Mutations in a minibinder modelled against a glyoxalase-related protein

A phenylalanine in a largely nonpolar loop, just ahead of an arginine-bearing strand, marked the site on the target, a glyoxalase-related protein domain-containing protein. All structures and effects on binding described here were computational predictions, and none was measured.

Target sequence: MSFSLDTPSAHSLKSEAKALRAQRDQAGENLSHGAALEAVARSHGYRDWNTARAALPDRVVSPWQVGSRVKGFYLDQPFSGMLIGVQLLGNMQSYTVTIQFDEPVNVTPTFMFAALRHRVVSTIDLHGISNAMRGNGNPQLVLKRA

Starting 64-residue minibinder: MPKEYRIKIGGYTARAYLDEKGIFNMRIDFEQGEYVTAETKVNPDDDAEDIFLKFIKEIVKIEQ

Predicted structure:
Amino acid sequence: MSFSLDTPSAHSLKSEAKALRAQRDQAGENLSHGAALEAVARSHGYRDWNTARAALPDRVVSPWQVGSRVKGFYLDQPFSGMLIGVQLLGNMQSYTVTIQFDEPVNVTPTFMFAALRHRVVSTIDLHGISNAMRGNGNPQLVLKRA
Amino acid sequence: MPKEYRIKIGGYTARAYLDEKGIFNMRIDFEQGEYVTAETKVNPDDDAEDIFLKFIKEIVKIEQ
């Protein structure tokens, strides 16, 4: 459940401090950079900024990045491929991903001939599970890092 | 002279052609850049248009 945008890091707290300064400046207050960092650190339960900085990772990165190798199951068939599109959705809990398969997937295993899908667009949760389901109740896409 | 079939309906374009080796090649492109391909060997007596329409129907069913 801990992903990039909801997981605190030194980078994310600095971003919060910058936003706090901008908000206070709009209200006519001159909040220093250091005071903003201390305020944000305390809002996260730390004694001060130095304590927060020491306890947190420098950055938290998205689990899904364009150009990365991926694997998993599509229509219950194993695949490997490349992640060629990633869009974090407004709920900050879902991604629309575009995957180019290394080998196309037969989407018609019971039809008179194979029909091969070469590229798929799907919406997945933070764990790589599509919201779209098959008739058998399995997710249409299960995405894992290769 | 290869025979070609083309249908554009809503959010997809379906195309097919029969090549010189007797292989019927089919493709559906969707708006988001997804695409599906198929090929099957056909005899002169086969109804290629019917095969194409069945392919489209099967893929549209999966997309629903």

In the starting model, target F113 lay against binder M26, A38, T40, I51 and F55. Binder strand 4 paired with the target strand through backbone hydrogen bonds, from Y35 to target H118 and from T37 to target L116. Each variant was compared with its parent, the best design at that point. All mutations were in the binder, and all residues numbered 100 or above belong to the target.

The first variant carried N25→H, at a strand 3 position with no persistent target contact. With this mutation, predicted binding held steady. The histidine did not engage the target either, which probably explained the result, and the starting design remained the parent.

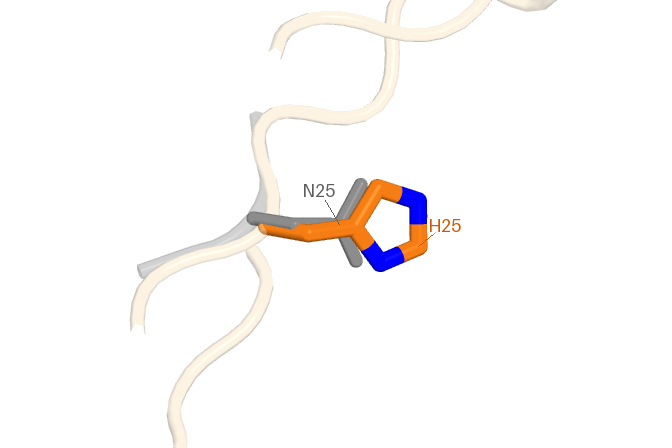
N25→H is shown with the old side chain in gray and the new one in orange, with no target residue (blue in other close-ups) near enough to draw. Here and below, any dashes link polar atoms that lie close in one sampled model; the text counts only contacts that most of the models share.

E34→V was combined with E58→D. In strand 4, E34 had formed a salt bridge with target R117, lain against R119, V120 and V121, and hydrogen-bonded to the V121 backbone, while E58 in the helix had rested on target F111. The prediction was reduced binding, and the pair was dropped. The binder could not be placed reliably. Valine can form neither of E34's polar side-chain interactions, a plausible cost, although shortening E58 may also have contributed.

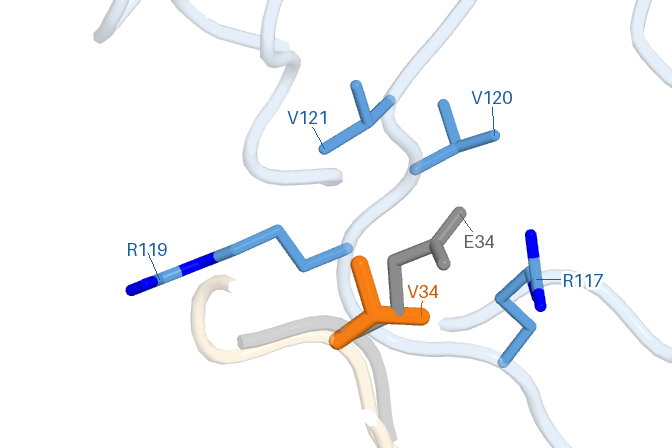
E34→V is shown with target R117, R119, V120 and V121.

K57→N replaced a helix lysine that had no lasting contact with the target. Against the parent, this variant tied on predicted affinity and was not kept. The asparagine also stayed out of the interface, suggesting that the charge here mattered little.

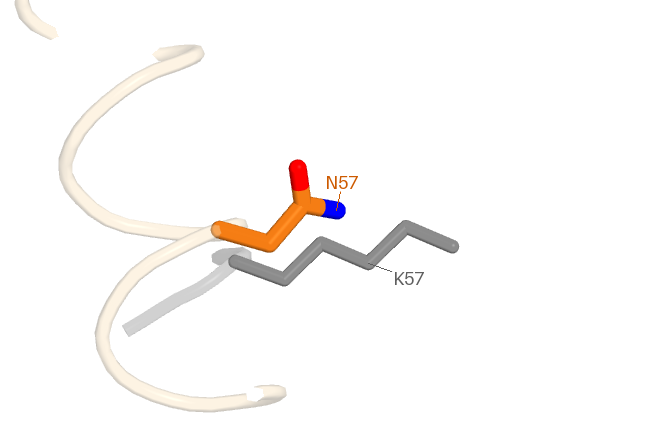
K57→N is shown with no target residue close enough to draw.

E39→R and I62→R introduced two arginines. E39 in strand 4 had only grazed target F113 and A114, and I62 near the end of the helix had leaned on V107. With both mutations, modelled binding stayed about level, and the parent was retained. R39 remained peripheral, while R62 hydrogen-bonded to the V107 backbone and lay against T108. A polar contact may have replaced a nonpolar one of similar worth.

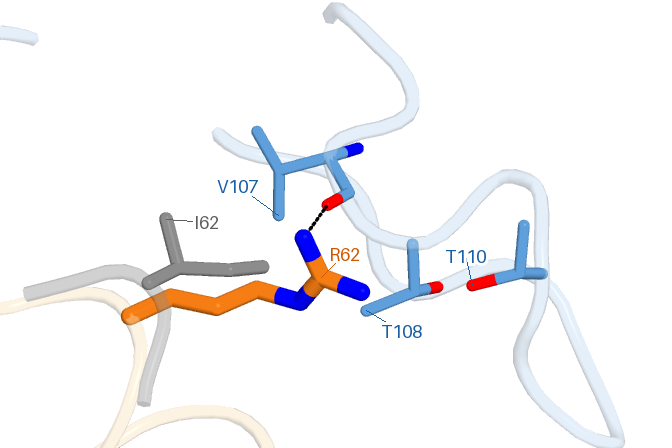
I62→R is shown with target V107, T108 and T110.

M26→V was paired with K54→E. M26 had reached from strand 3 to target F113, and K54 in the helix had brushed F111 and M112. The computed result was a large reduction in binding, and neither mutation was kept. No dependable binding geometry emerged. The shorter, branched valine may have fallen short of F113, but its effect could not be separated from that of the charge reversal.

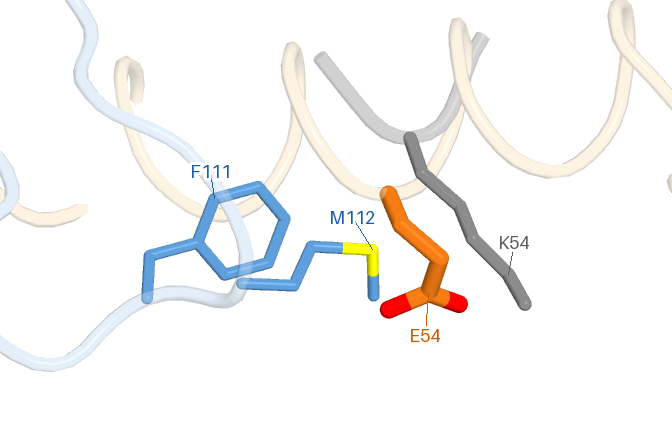
K54→E is shown with target F111 and M112.

F55→N and E58→D altered two helix residues, the first in contact with target F113 and A115 and the second with F111. Against the parent, the variant lost heavily on predicted affinity and was discarded. Its position on the target was uncertain. A small polar amide probably made a poor substitute for an aromatic ring beside the nonpolar loop, although aspartate, which is less favorable in helices than glutamate, may have added to the loss.

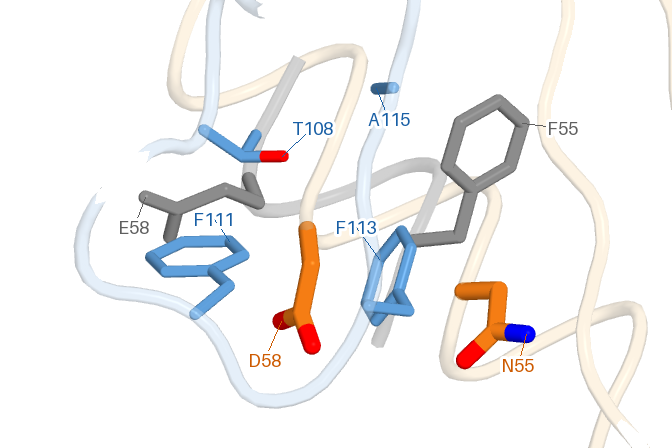
F55→N and E58→D are shown with target T108, F111, F113 and A115.

E39→S and E58→M removed two glutamates, one at the fringe of target F113 and A114 and the other against F111. With these mutations, predicted binding weakened, and the parent stood. The model gave no trustworthy arrangement, so contacts could not explain the result. Losing two negative charges might have been unfavorable near a site bearing arginines.

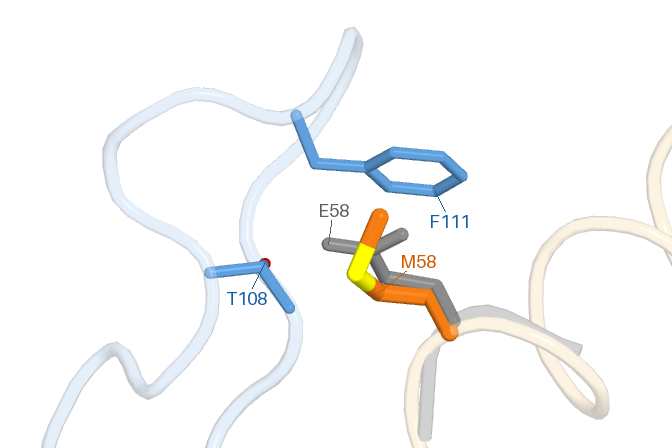
E58→M is shown with target T108 and F111.

Y35→S came with E63→D. Besides its backbone bond to target H118, Y35 had lain against H118 and R119, and E63 had formed a salt bridge with R117. The prediction was enhanced binding, and this variant became the parent. S35 kept the backbone bond but lost the tyrosine's packing, and D63 kept the salt bridge. Strand pairing evidently did not require the ring. The shorter acid may have suited R117, but no new contact explained the gain, and neither mutation was tested alone.

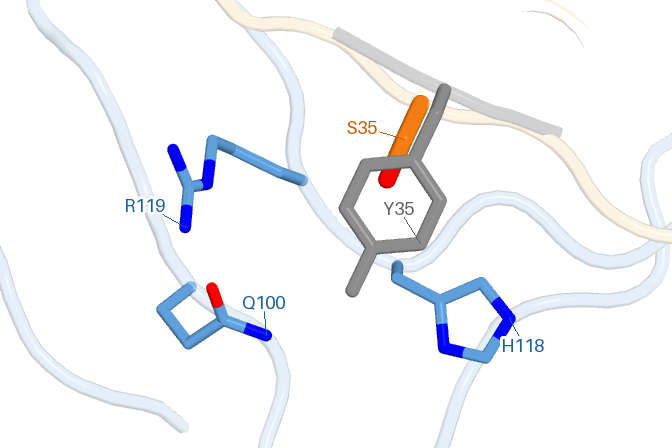
Y35→S is shown with target Q100, H118 and R119.

On the new parent, F55→A removed the ring that had contacted target F113 and A115. The variant lost by a wide margin on computed affinity and was set aside. It had no well-defined placement on the target. This single mutation pointed directly to F55, probably because a methyl group could not fill the ring's space beside F113.

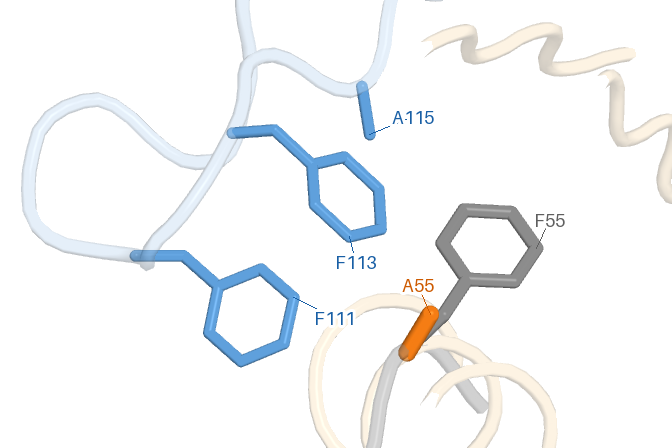
F55→A is shown with target F111, F113 and A115.

F55→M exchanged the same ring, the neighbor of target F113 and A115, for a flexible nonpolar chain. With methionine, predicted binding weakened sharply, and F55 was retained. The complex was again poorly defined. Nonpolar character alone thus seemed insufficient, and the ring's flat shape and bulk may have been needed to meet F113 or to support the binder's own core.

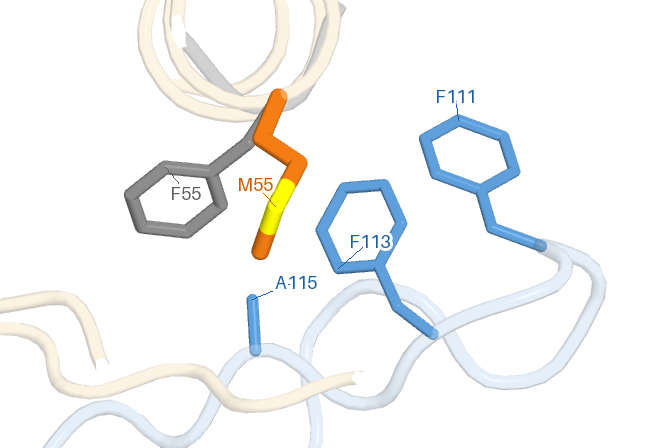
F55→M is shown with target F111, F113 and A115.

T40→V and I62→V changed a strand 4 residue touching target F113 and a helix residue touching V107. The calculation indicated reduced binding, and the pair was not carried forward. V40 still met F113, but V62 only skimmed V107, T108 and R117, while binder I59 gained a contact with target A115. Looser packing at position 62 or loss of the threonine hydroxyl could have been responsible.

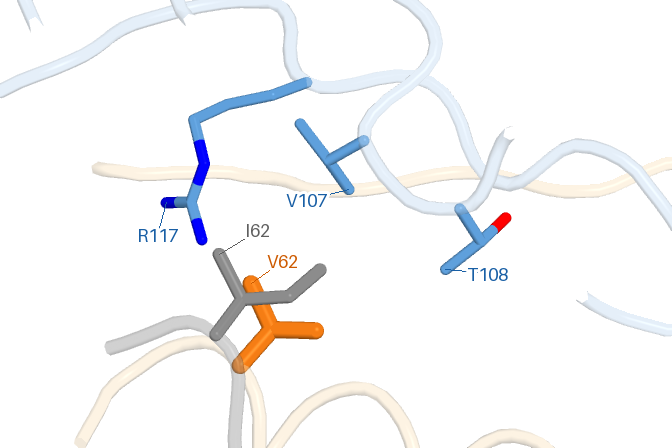
I62→V is shown with target V107, T108 and R117.

I62→V was next combined with E34→D, shortening both the isoleucine beside target V107 and the glutamate that engaged R117, R119, V120 and V121. Against the parent, the variant tied on predicted affinity and was not adopted. D34 lost the salt bridge and hydrogen bond and touched only R119, V62 maintained contact with V107, and binder E58 gained a contact with target T108. The E34 salt bridge therefore appeared dispensable here. Valine at 62 was also tolerable, suggesting that the preceding loss involved T40→V.

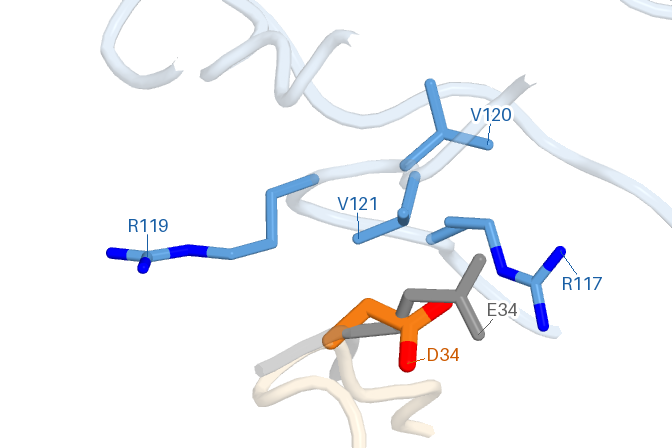
E34→D is shown with target R117, R119, V120 and V121.

S35→D and T40→W both fell in strand 4, where S35 had paired with the backbone of target H118 and T40 had adjoined F113. With these mutations, modelled binding weakened greatly, and both were dropped. No reliable complex was obtained. Tryptophan may have crowded the space around F113, and aspartate, a poor strand former, may have disturbed the pairing.

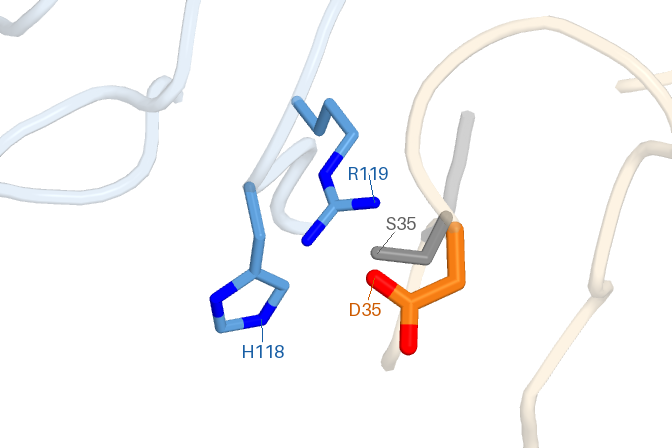
S35→D is shown with target H118 and R119, with the variant laid onto the parent's pose.

M26→V returned alongside K54→Y, replacing the methionine against target F113 and the lysine at the margin of F111 and M112. The prediction was much weaker binding, and the parent was unchanged. The binder's placement was unresolved. Two large losses now shared M26→V, consistent with a need for a long side chain near F113, but both variants had also lost K54, so the cause was not isolated.

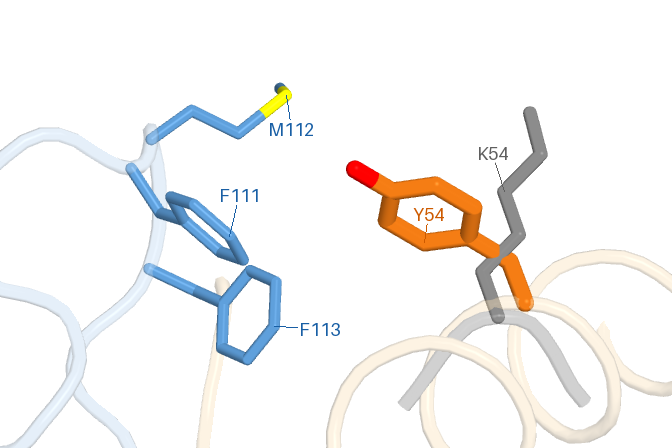
K54→Y is shown with target F111, M112 and F113.

E58→M was then made alone, at the glutamate resting on target F111. Against the parent, this variant lost on predicted affinity and was rejected. Methionine touched T108 as well as F111, so lost packing did not explain the result. The glutamate's charge may have contributed to attraction toward the target or to stability of the helix.

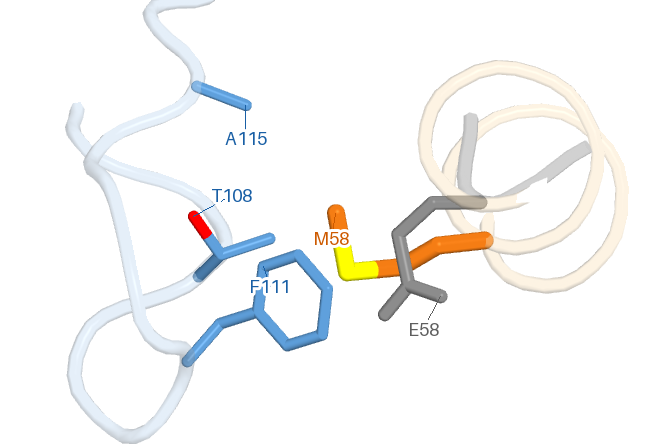
E58→M is shown with target T108, F111 and A115.

E4→L was combined with S35→Y, which restored the original tyrosine. E4 in strand 1 had made no sustained target contact, and S35 had offered only its backbone bond to target H118. The computed outcome was enhanced binding, and the variant became the parent. Y35 kept that bond and again lay against H118 and R119, while L4 remained outside the interface. The recovered packing may have helped, but an earlier gain had accompanied removal of this ring, so an indirect effect of L4 was also possible.

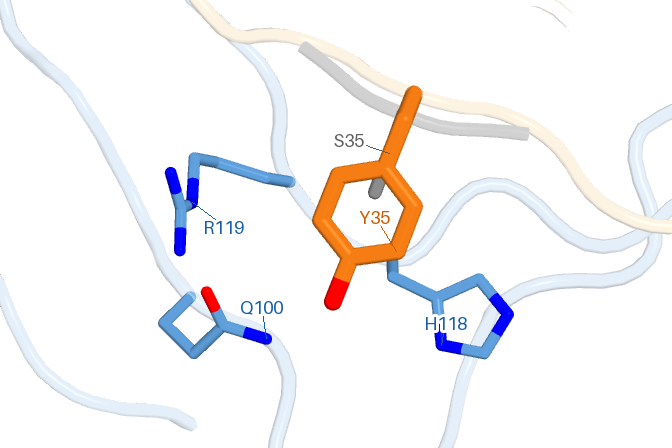
S35→Y is shown with target Q100, H118 and R119.

Q32→N shortened a binder loop residue that had touched target V121. With this mutation, predicted binding improved, and it was carried forward. N32 still touched V121, so the contacts offered no clear explanation. The shorter amide may have suited the turn leading into strand 4.

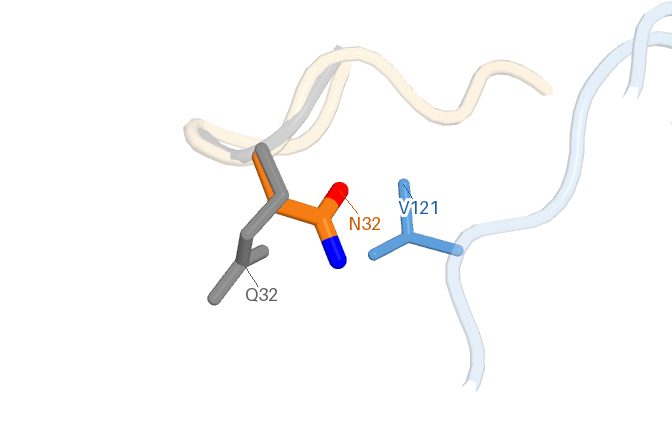
Q32→N is shown with target V121.

I7→K placed a charge at a strand 1 position without regular target contact. The prediction was essentially unchanged binding, and I7 was retained. The lysine likewise found no steady partner on the target, which probably accounted for the tolerance.

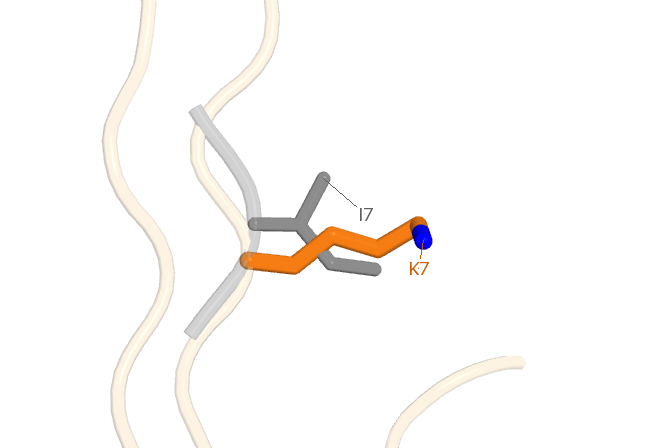
I7→K is shown with no target residue close enough to draw.

I51→T changed a helix residue that had sat against target F113. Against the parent, the variant lost heavily on predicted affinity and was discarded. Threonine still reached F113, but being smaller and polar it probably gave the ring a poorer surface. Keeping a contact was thus not the same as keeping its value.

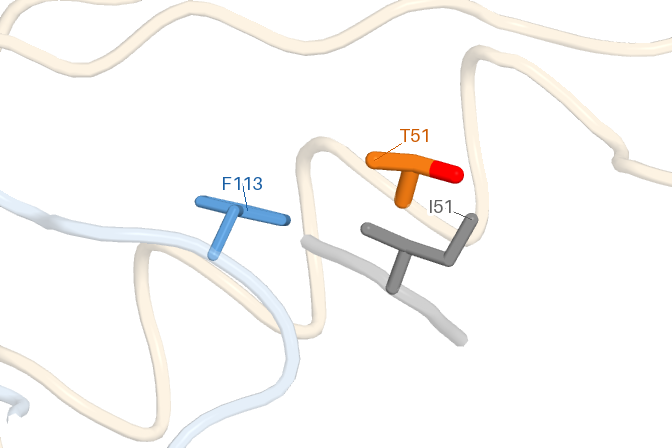
I51→T is shown with target F113.

The best design overall was the Q32→N variant, which differed from the start by E4→L, Q32→N and E63→D. Its predicted binding was far better than that of the starting design, and its interface was modelled with confidence. It preserved the original contacts and added hydrogen bonds from the binder G33 backbone to target R119 and from binder Y35 to target Q100.

Final sequence: MPKLYRIKIGGYTARAYLDEKGIFNMRIDFENGEYVTAETKVNPDDDAEDIFLKFIKEIVKIDQ

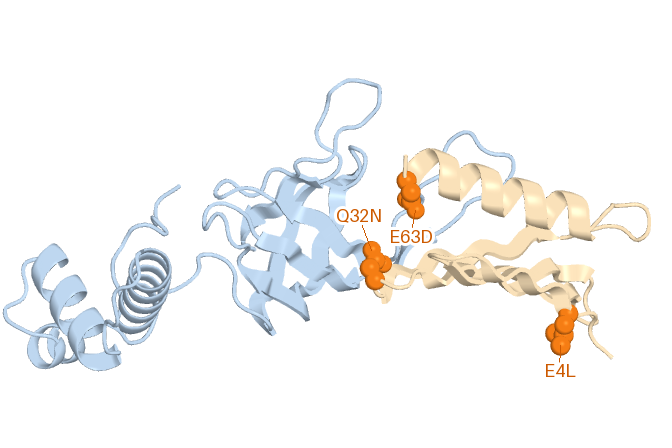
The final complex is shown with the target in pale blue, the binder in pale orange and the side chains that differ from the start as orange spheres.

Taken together, the predictions favored a closely fitted, mostly nonpolar pocket around target F113. The clearest requirements, each supported by single mutations, were an aromatic ring at binder position 55 and a bulky nonpolar side chain such as isoleucine at 51. Methionine at 26 and threonine at 40 were also favored, although only paired mutations tested them, and A38 completed the pocket but was never varied.

The favored designs also kept binder strand 4 paired with target L116 and H118 through positions 37 and 35, the latter accepting tyrosine or serine. Around this core they had asparagine at 32 beside target V121, glutamate at 58 beside F111, and acidic residues at 34 and 63 near the target arginines. Positions 7, 25, 57 and 62 tolerated some substitutions. The predictions argued against shrinking the pocket residues or making them polar, against methionine at 55 or 58, and, less certainly, against a bulky residue at 40 or removal of the acid at 34.